The target is Alba, a DNA/RNA-binding protein, or possibly one domain of it. The site combines the face of a helix, the short loop leading into it and a pair of neighbouring strands.

Target sequence: MSERRVIFVGKKPLHAYVRAVVKAMEDGDRELQLVARGATISRAVDVAEVCRRRNGHIAQGLPETVNIQHLTCESEEVDGENGARTVSVIRIDLEGVGDVPTAQED

The binder is a 117-residue nanobody, numbered sequentially along its chain, as is the target, with no antibody numbering scheme.

Starting binder: QVQLQESGGGLVQAGGSLRLSCAASGSLLDIILMGWYRQAPGKQRELVAVIVKGKIFYADSVKGRFTISRDNAKNTVYLQMDSLRPEDTAVYYCNALLKSGLSPLYWGQGTQVTVSS

The two are predicted to dock like this:
């Protein structure tokens, strides 16, 4: 029983997270989860859409098809120094299906 | 505080159509995400469709048959369900997330869709 690989989406540029997805799926992790909180939820959605549409040079390293299997957005409590805080968290489950193309060097 | 009200569910024959509506009400609403989920008996709740930042995502099982849309002026999301199959039978829930991300995620109470063969 393996857990999905998790990629936390923060404030790095969009392409950094797309590259992380490509690398994970090249490594054989065909089921993974993007996780983002608060303001970075919007970026996690953008990462998922780039991967699903295979948009741009980096995303062309993905398997033939990338699907969103689940999307959940939950309010979660996170520990702070002076008590729990409630944040909104998105979890986007991605699945890569099909062959991984030969990478092109740049 | 936001309240979500689903409507449009019911009984329909296989091959038929239904249109679900989910109206959001409350104080000044700046909603970044609205979506539809469904839960069949004995199964976990699953994504059907979501709109976030103008991007639309569908579950593969409904792609080409279901269409999500949103009327921002009415803060209402719709799910047009065509070519219905018995396996689409479930309670359908809508949800919404406000832009701030500090608010809780809001859920409706659900509307039953039953597709007979």
């Amino acid at each position: 029983m393996s857990e999905r690989r998790v990629i936390f989406v923060g404030k790095k540029p969009l392409h950094a997270y797309v590259r992380a997805v490509v690398k994970a799926m090249e490594d054989g992790d065909r089921e993974l989860q993007l996780v983002a909180r608060g303001a970075t939820i919007s970026r996690a959605v953008d990462v998922a859409e780039v991967c699903r549409r295979r948009n741009g040079h980096i995303a062309q390293g993905l398997p033939e098809t990338v699907n969103i299997q689940h999307l959940t957005c939950e309010s979660e409590e996170v520990d702070g120094e002076n008590g729990a805080r409630t944040v909104s968290v998105i979890r986007i489950d991605l699945e890569g299906v099909g062959d991984v193309p030969t990478a092109q060097e740049d | 505080q936001v309240q979500l009200q689903e409507s449009g569910g019911g009984l329909v024959q296989a091959g038929g159509s239904l249109r679900l509506s989910c109206a959001a009400s409350g104080s000044l609403l700046d909603i970044i995400l609205m979506g539809w989920y469904r839960q069949a008996p004995g199964k976990q709740r699953e994504l059907v469709a979501v709109i976030v930042k103008g991007k639309i995502f569908y579950a593969d099982s409904v792609k080409g048959r279901f269409t999500i849309s949103r009327d921002n002026a009415k803060n209402t999301v719709y799910l047009q369900m065509d070519s219905l199959r018995p396996e689409d039978t479930a309670v359908y829930y809508c949800n919404a997330l406000l832009k701030s991300g500090l608010s809780p995620l809001y859920w409706g109470q659900g509307t039953q869709v039953t597709v007979s063969s």

The structures are computed, and so is every judgement of whether a mutation strengthens, weakens or preserves binding; nothing is measured. Mutations are always in the binder, and each round builds on the current lead and is compared with it.

In the starting model, the binder's CDR2 reaches both helix and strand: V52 rests on target V45, K53 engages S42 and D46, and F57 lies against I68. In CDR3, L97 sits on target I41 and S88, S103 makes a backbone hydrogen bond with S88, and L105 covers C73 and E74.

What's the verdict on G101N? Neutral: predicted binding is unchanged. This CDR3 glycine has no stable contact, and the asparagine settles against A39 in the target's loop. Touching so small a side chain probably adds little, and the starting design remains the current lead.

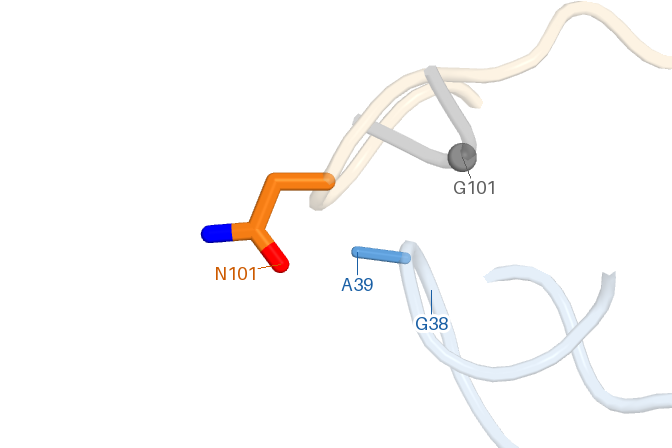
G101N near target G38 and A39, with the old binder overlaid on the new pose; the old side chain is gray, the new one orange and target residues blue. These views use one predicted model apiece and draw its polar contacts as dashes; the description keeps to bonds found in a majority of the models.

True or false: L33G+K53H+I56Y+P104A weakens binding. True, it is predicted to become much weaker, and the variant is dropped. No reliable pose emerges, so only the old contacts offer clues. K53 hydrogen-bonds to target S42 and forms a salt bridge with D46, which a shorter, mostly uncharged histidine would struggle to keep. L33 grazes target L71 and I90, P104 grazes S75, and I56 has no lasting contact. Losing the charge is a plausible cause, but any of the four mutations could contribute.

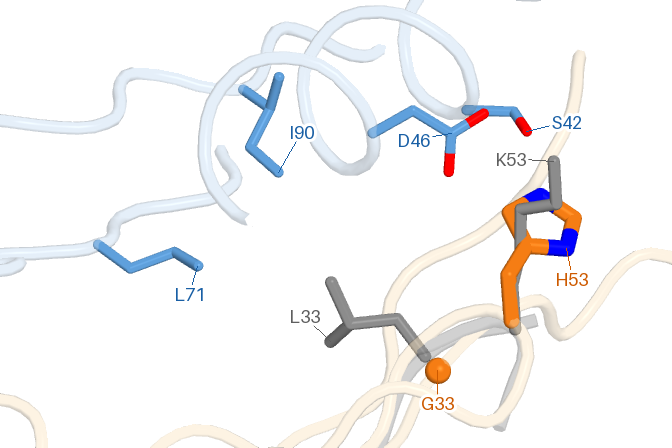
K53H and L33G overlaid on the earlier pose, with target S42, D46, L71 and I90.

Is G101Y something I'd regret ordering? Probably; predicted binding gets worse, so the glycine stays. It has no contact to lose, yet the tyrosine variant cannot be placed with confidence. Since asparagine is tolerated here, the bulk of the ring seems a likelier problem than the loss of glycine's flexibility.

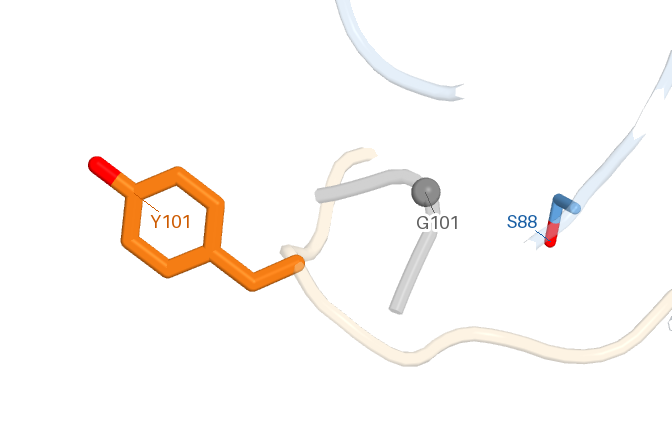
G101Y overlaid on the earlier pose, near target S88.

Is the F57S variant worse at binding than the current lead? Yes, it is predicted to be worse and is set aside. F57 in CDR2 covers the target's I68, while the serine variant has no dependable pose. A small polar side chain presumably leaves that hydrophobic strand residue without a suitable partner.

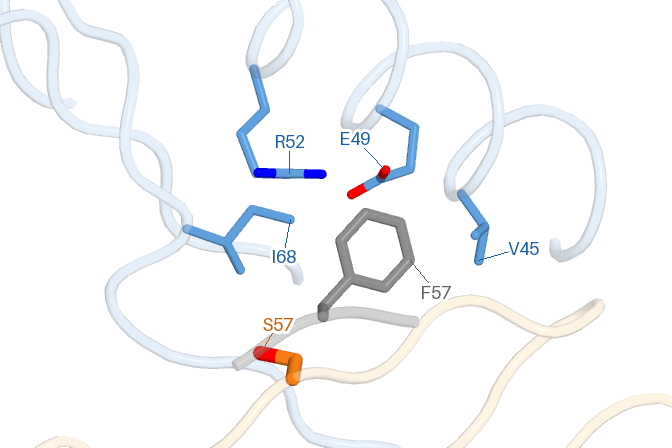
F57S with target V45, E49, R52 and I68.

How would you describe the impact of K53L+G101Y on binding? Negative, most likely, according to the prediction, and neither mutation is kept. The pose is again uncertain. Leucine can supply neither K53's hydrogen bond to target S42 nor its salt bridge with D46. However, G101Y is unfavourable by itself, so this round cannot establish what the lysine is worth.

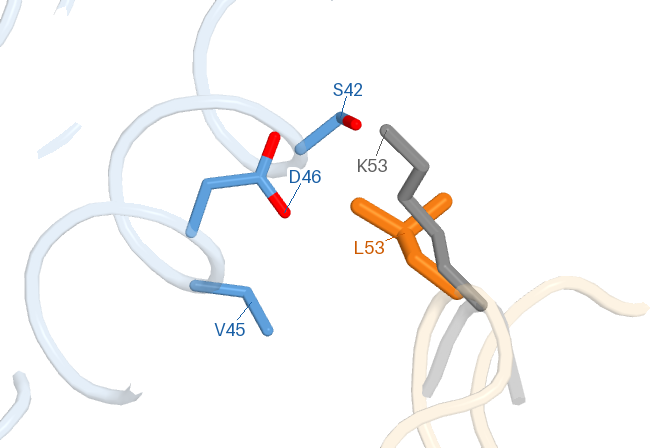
K53L overlaid on the earlier pose, with target S42, V45 and D46.

Is the K53R+K55F variant a stronger binder than the current lead? Yes, it is predicted to be stronger, and it becomes the current lead. Arginine keeps the salt bridge with target D46, though the hydrogen bond to S42 goes. K55 has no regular partner, whereas F55 lies against the target's R52 and I68. The binder's F57 gives up I68 and now sits by target Q69 and H70, while framework L47 picks up target T72. An aromatic ring suits both an isoleucine and the flat end of an arginine, which may explain the gain, but the two mutations cannot be credited separately.

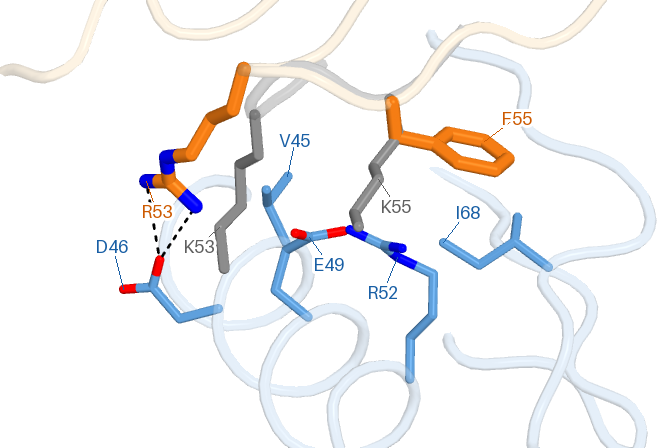
K53R and K55F with target D46, R52 and I68, the old binder overlaid on the new pose.

What's the verdict on F55P+N95Y+G101W+L102I? Strongly unfavourable, with much weaker predicted binding, so the current lead stands. No convincing pose is found. Proline removes the ring that covers target R52 and I68, and tyrosine replaces the CDR3 asparagine that hydrogen-bonds to the backbone of target C73. G101 and L102 only brush the target's loop, though tryptophan brings even more bulk to 101 than tyrosine does. There are several suspects and no way to separate them.

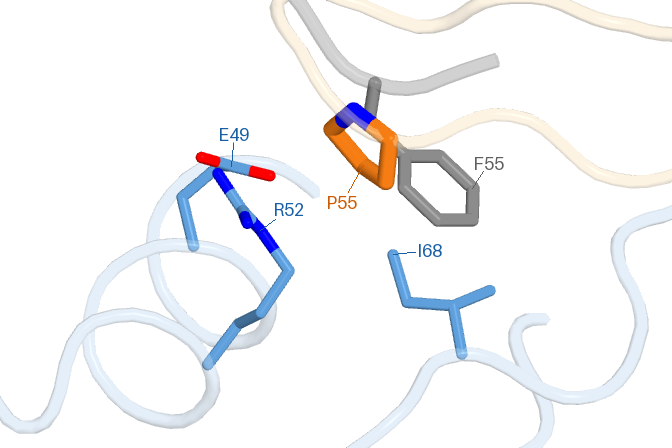
F55P with target E49, R52 and I68.

True or false: L102I alone makes the binder weaker. False; its predicted binding hardly shifts. Leucine and isoleucine both skim target G38 and A39, and such a light contact appears indifferent to where the side chain branches. The current lead keeps its leucine.

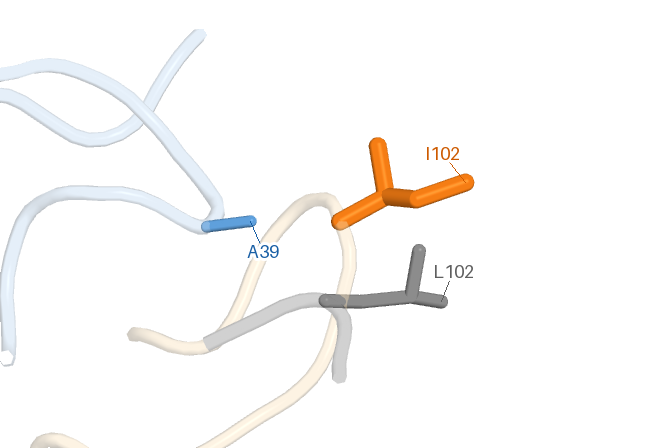
L102I beside target A39.

Is R53M+F57S+L97V+L102I an order I'd regret? Probably; predicted binding gets far worse, and the variant is discarded. It has no trustworthy pose. Methionine cannot form the salt bridge with target D46, serine strips away the ring lying on Q69 and H70, and valine shortens the side chain that reaches I41. L102I is neutral alone, so the other three are the likelier causes, and F57S has already fared badly in the starting design.

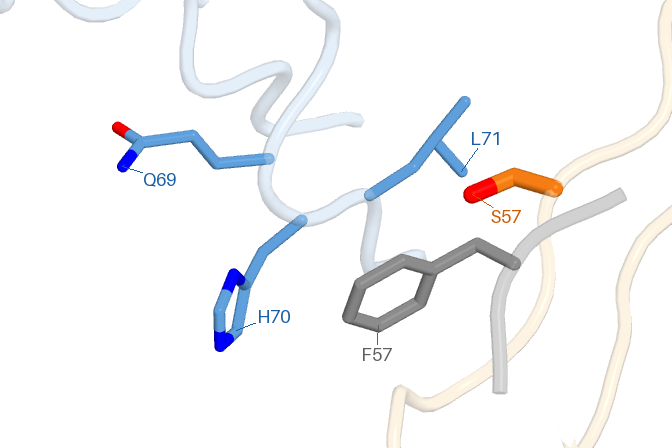
F57S with target Q69, H70 and L71.

Is R53P+L97I+G101Y+L102P worse at binding than the current lead? Yes, worse in the prediction, and it is not carried forward. P53 only grazes target E49 in place of the salt bridge with D46, and the binder's N95 loses its hydrogen bond to the backbone of target C73. I97 still meets target I41, while Y101 and P102 touch the target's loop as lightly as their predecessors. The two lost polar contacts could account for the decline, although G101Y may contribute too.

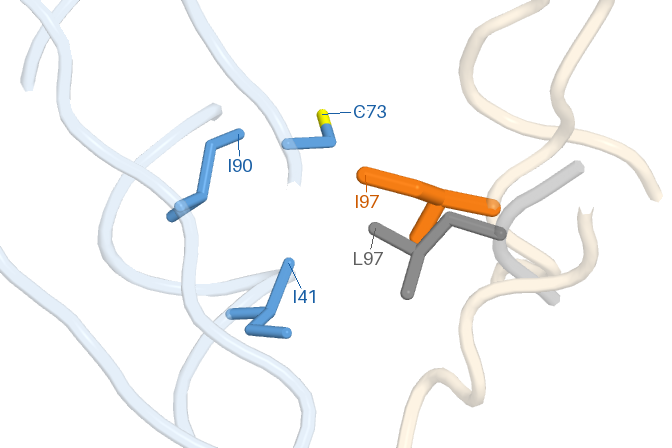
L97I with target I41, C73 and I90.

How would you describe the impact of I32F+G54E+G101D+S103D? Positive, most likely: predicted binding improves, and this becomes the current lead. In CDR1, F32 keeps the isoleucine's contact with target S42 and extends along the helix to V45. In CDR3, S103 has by now lost its steady contact, but D103 nestles against target S88 and hydrogen-bonds to both its backbone and its side chain. Next door, the binder's L102 gains a backbone hydrogen bond with S88 and closer contact with A39 and S42.

The other two mutations do little that is visible: E54 just brushes the target's own R53, and D101 loses the glycine's faint touch on A39. A carboxylate is a good acceptor for a serine hydroxyl and a backbone amide, so D103 may anchor CDR3 to the strand, but the credit belongs to the four mutations as a group.

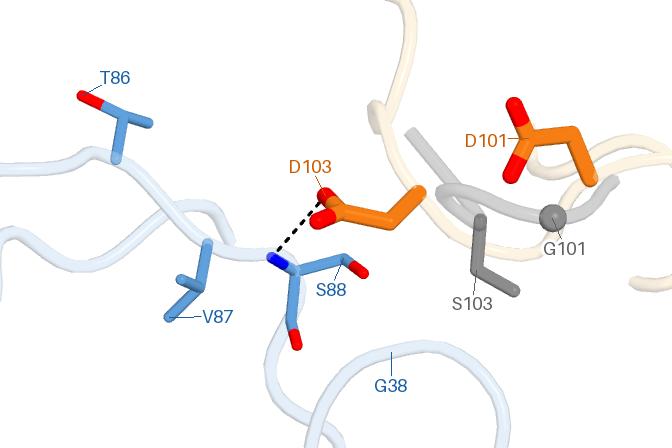
S103D and G101D with target G38, T86, V87 and S88, the old binder overlaid on the new pose.

Is F57Y+L97I+L102P+L105I a stronger binder than the current lead? No, it is predicted to be far weaker and is dropped. Y57 keeps the contacts with target Q69 and H70, adds hydrogen bonds to H70 and the Q69 backbone, and reaches L71. I105 adds target S88 to C73 and E74. But I97 loses target I41, holding only C73, and P102 trades A39 and S42 for G38 while keeping the backbone bond to S88. The binder's Y37 and W107 also come off target E74, and N95 loses its bond to C73. The new contacts apparently cannot make up for a looser hold on both helix and strand.

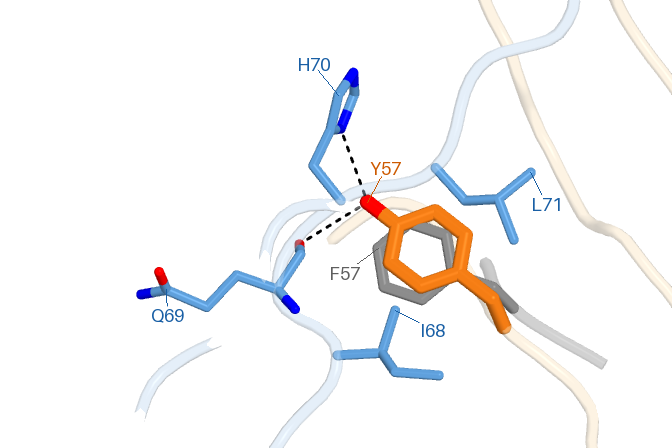
F57Y with target I68, Q69, H70 and L71.

What's the verdict on L28I? Neutral, with no real change in predicted binding, so L28 stays. Neither side chain at this CDR1 position engages the target. The binder's R53 gains a contact with target V45, to no evident benefit.

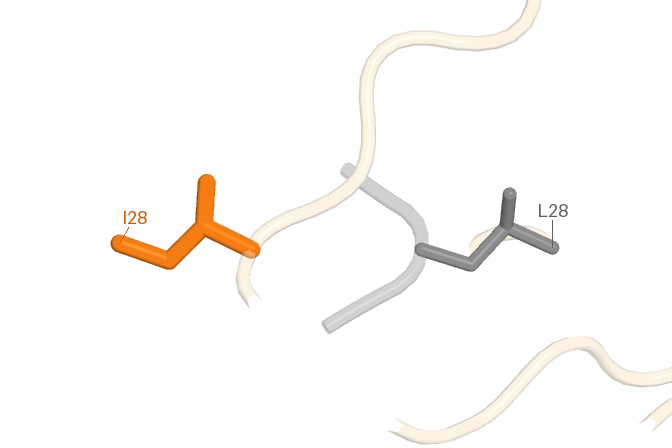
L28I, with the old binder overlaid on the new pose and no target residue close enough to draw.

True or false: F55P+F57L weakens binding. True, and the predicted loss is large, so the pair is rejected. In the current lead F55 covers target I68 and L71, whereas proline holds neither. L57 moves from the phenylalanine's Q69 and H70 onto I68, H70 and L71, and the binder's L47 also reaches L71. Further along the strand, though, the binder's L33 loses target C73, and Y37 loses both its hydrogen bond to the C73 backbone and its contact with E74. The disturbance thus seems to spread well beyond CDR2.

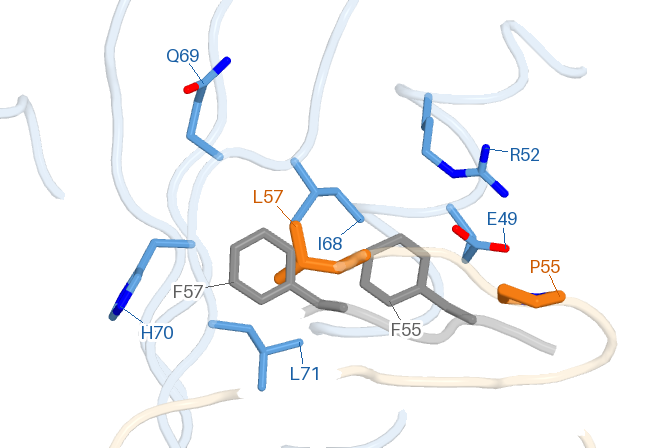
F57L and F55P with target R52, I68, Q69, H70 and L71.

Would I regret ordering F57L by itself? No, it improves predicted binding and becomes the current lead. Leucine keeps target H70 and exchanges Q69 for I68, while the binder's F55 lets go of L71. The contacts shift only modestly, but an aliphatic side chain may fit I68 better than the ring, while keeping the hydrophobic bulk that serine lacks. This also points to F55P as the damaging mutation in the previous round, through the lost ring, proline's constraint on the backbone, or both.

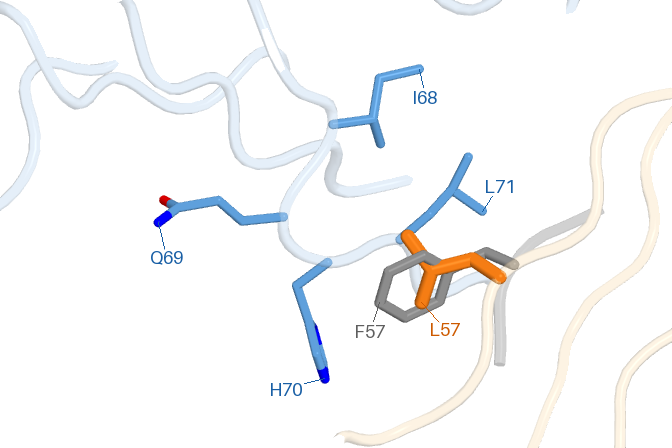
F57L with target I68, Q69, H70 and L71.

Is the I31F variant worse at binding than the current lead? No, the two are predicted to be comparable, and I31 is retained. This CDR1 position has no stable contact with either side chain. The neighbouring F32 picks up target I41, but that makes no clear difference.

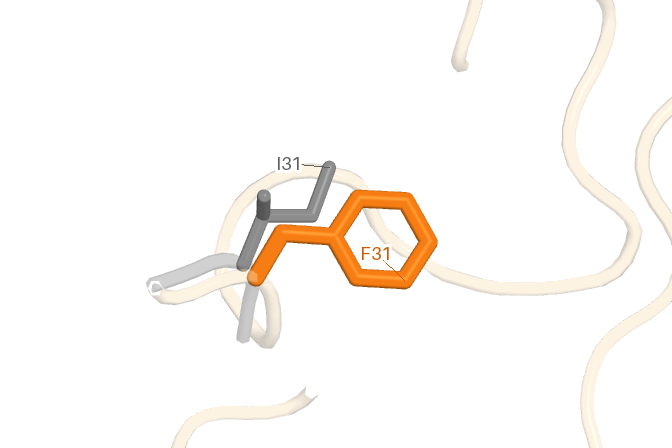
I31F, with no target residue close enough to draw.

The best design overall is the current lead, I32F+K53R+G54E+K55F+F57L+G101D+S103D relative to the start. It is predicted to bind far better than the starting nanobody, and its interface is modelled with confidence.

Final binder: QVQLQESGGGLVQAGGSLRLSCAASGSLLDIFLMGWYRQAPGKQRELVAVIVREFILYADSVKGRFTISRDNAKNTVYLQMDSLRPEDTAVYYCNALLKSDLDPLYWGQGTQVTVSS

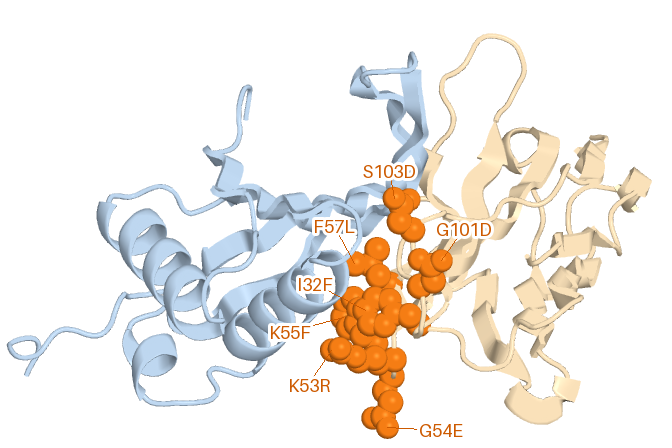
The final complex, with the target pale blue, the binder pale orange and the side chains that differ from the start as orange spheres.

The predictions favour a binder that holds Alba's helix and strands together. On the helix, that means hydrophobic side chains at binder positions 32, 52, 97 and 102, covering target I41, S42 and V45, and a long positive side chain at 53 to pair with D46. Around target I68 and H70, they favour phenylalanine at binder 55 and leucine at 57.

Further along the strand, the preferred model has binder Y37 and N95 hydrogen-bonding to the backbone of target C73, with L33, L97 and L105 against that residue. Target E74 forms a salt bridge with framework R45 and lies against Y37, L105 and W107. At target S88, the model favours a short acceptor such as D103 alongside the backbone bond from L102. Many of these roles are inferred from contacts or grouped mutations, and were never tested singly.

The predictions argue against proline at binder 55, serine at 57 and a bulky aromatic at 101. Every variant lacking the positive charge at 53 also fares worse, though always alongside other mutations. Hydrophobic swaps at 28 and 31 offer no predicted gain, and extra hydrogen bonds appear to be a poor trade when the hold on target I41, C73 and E74 loosens.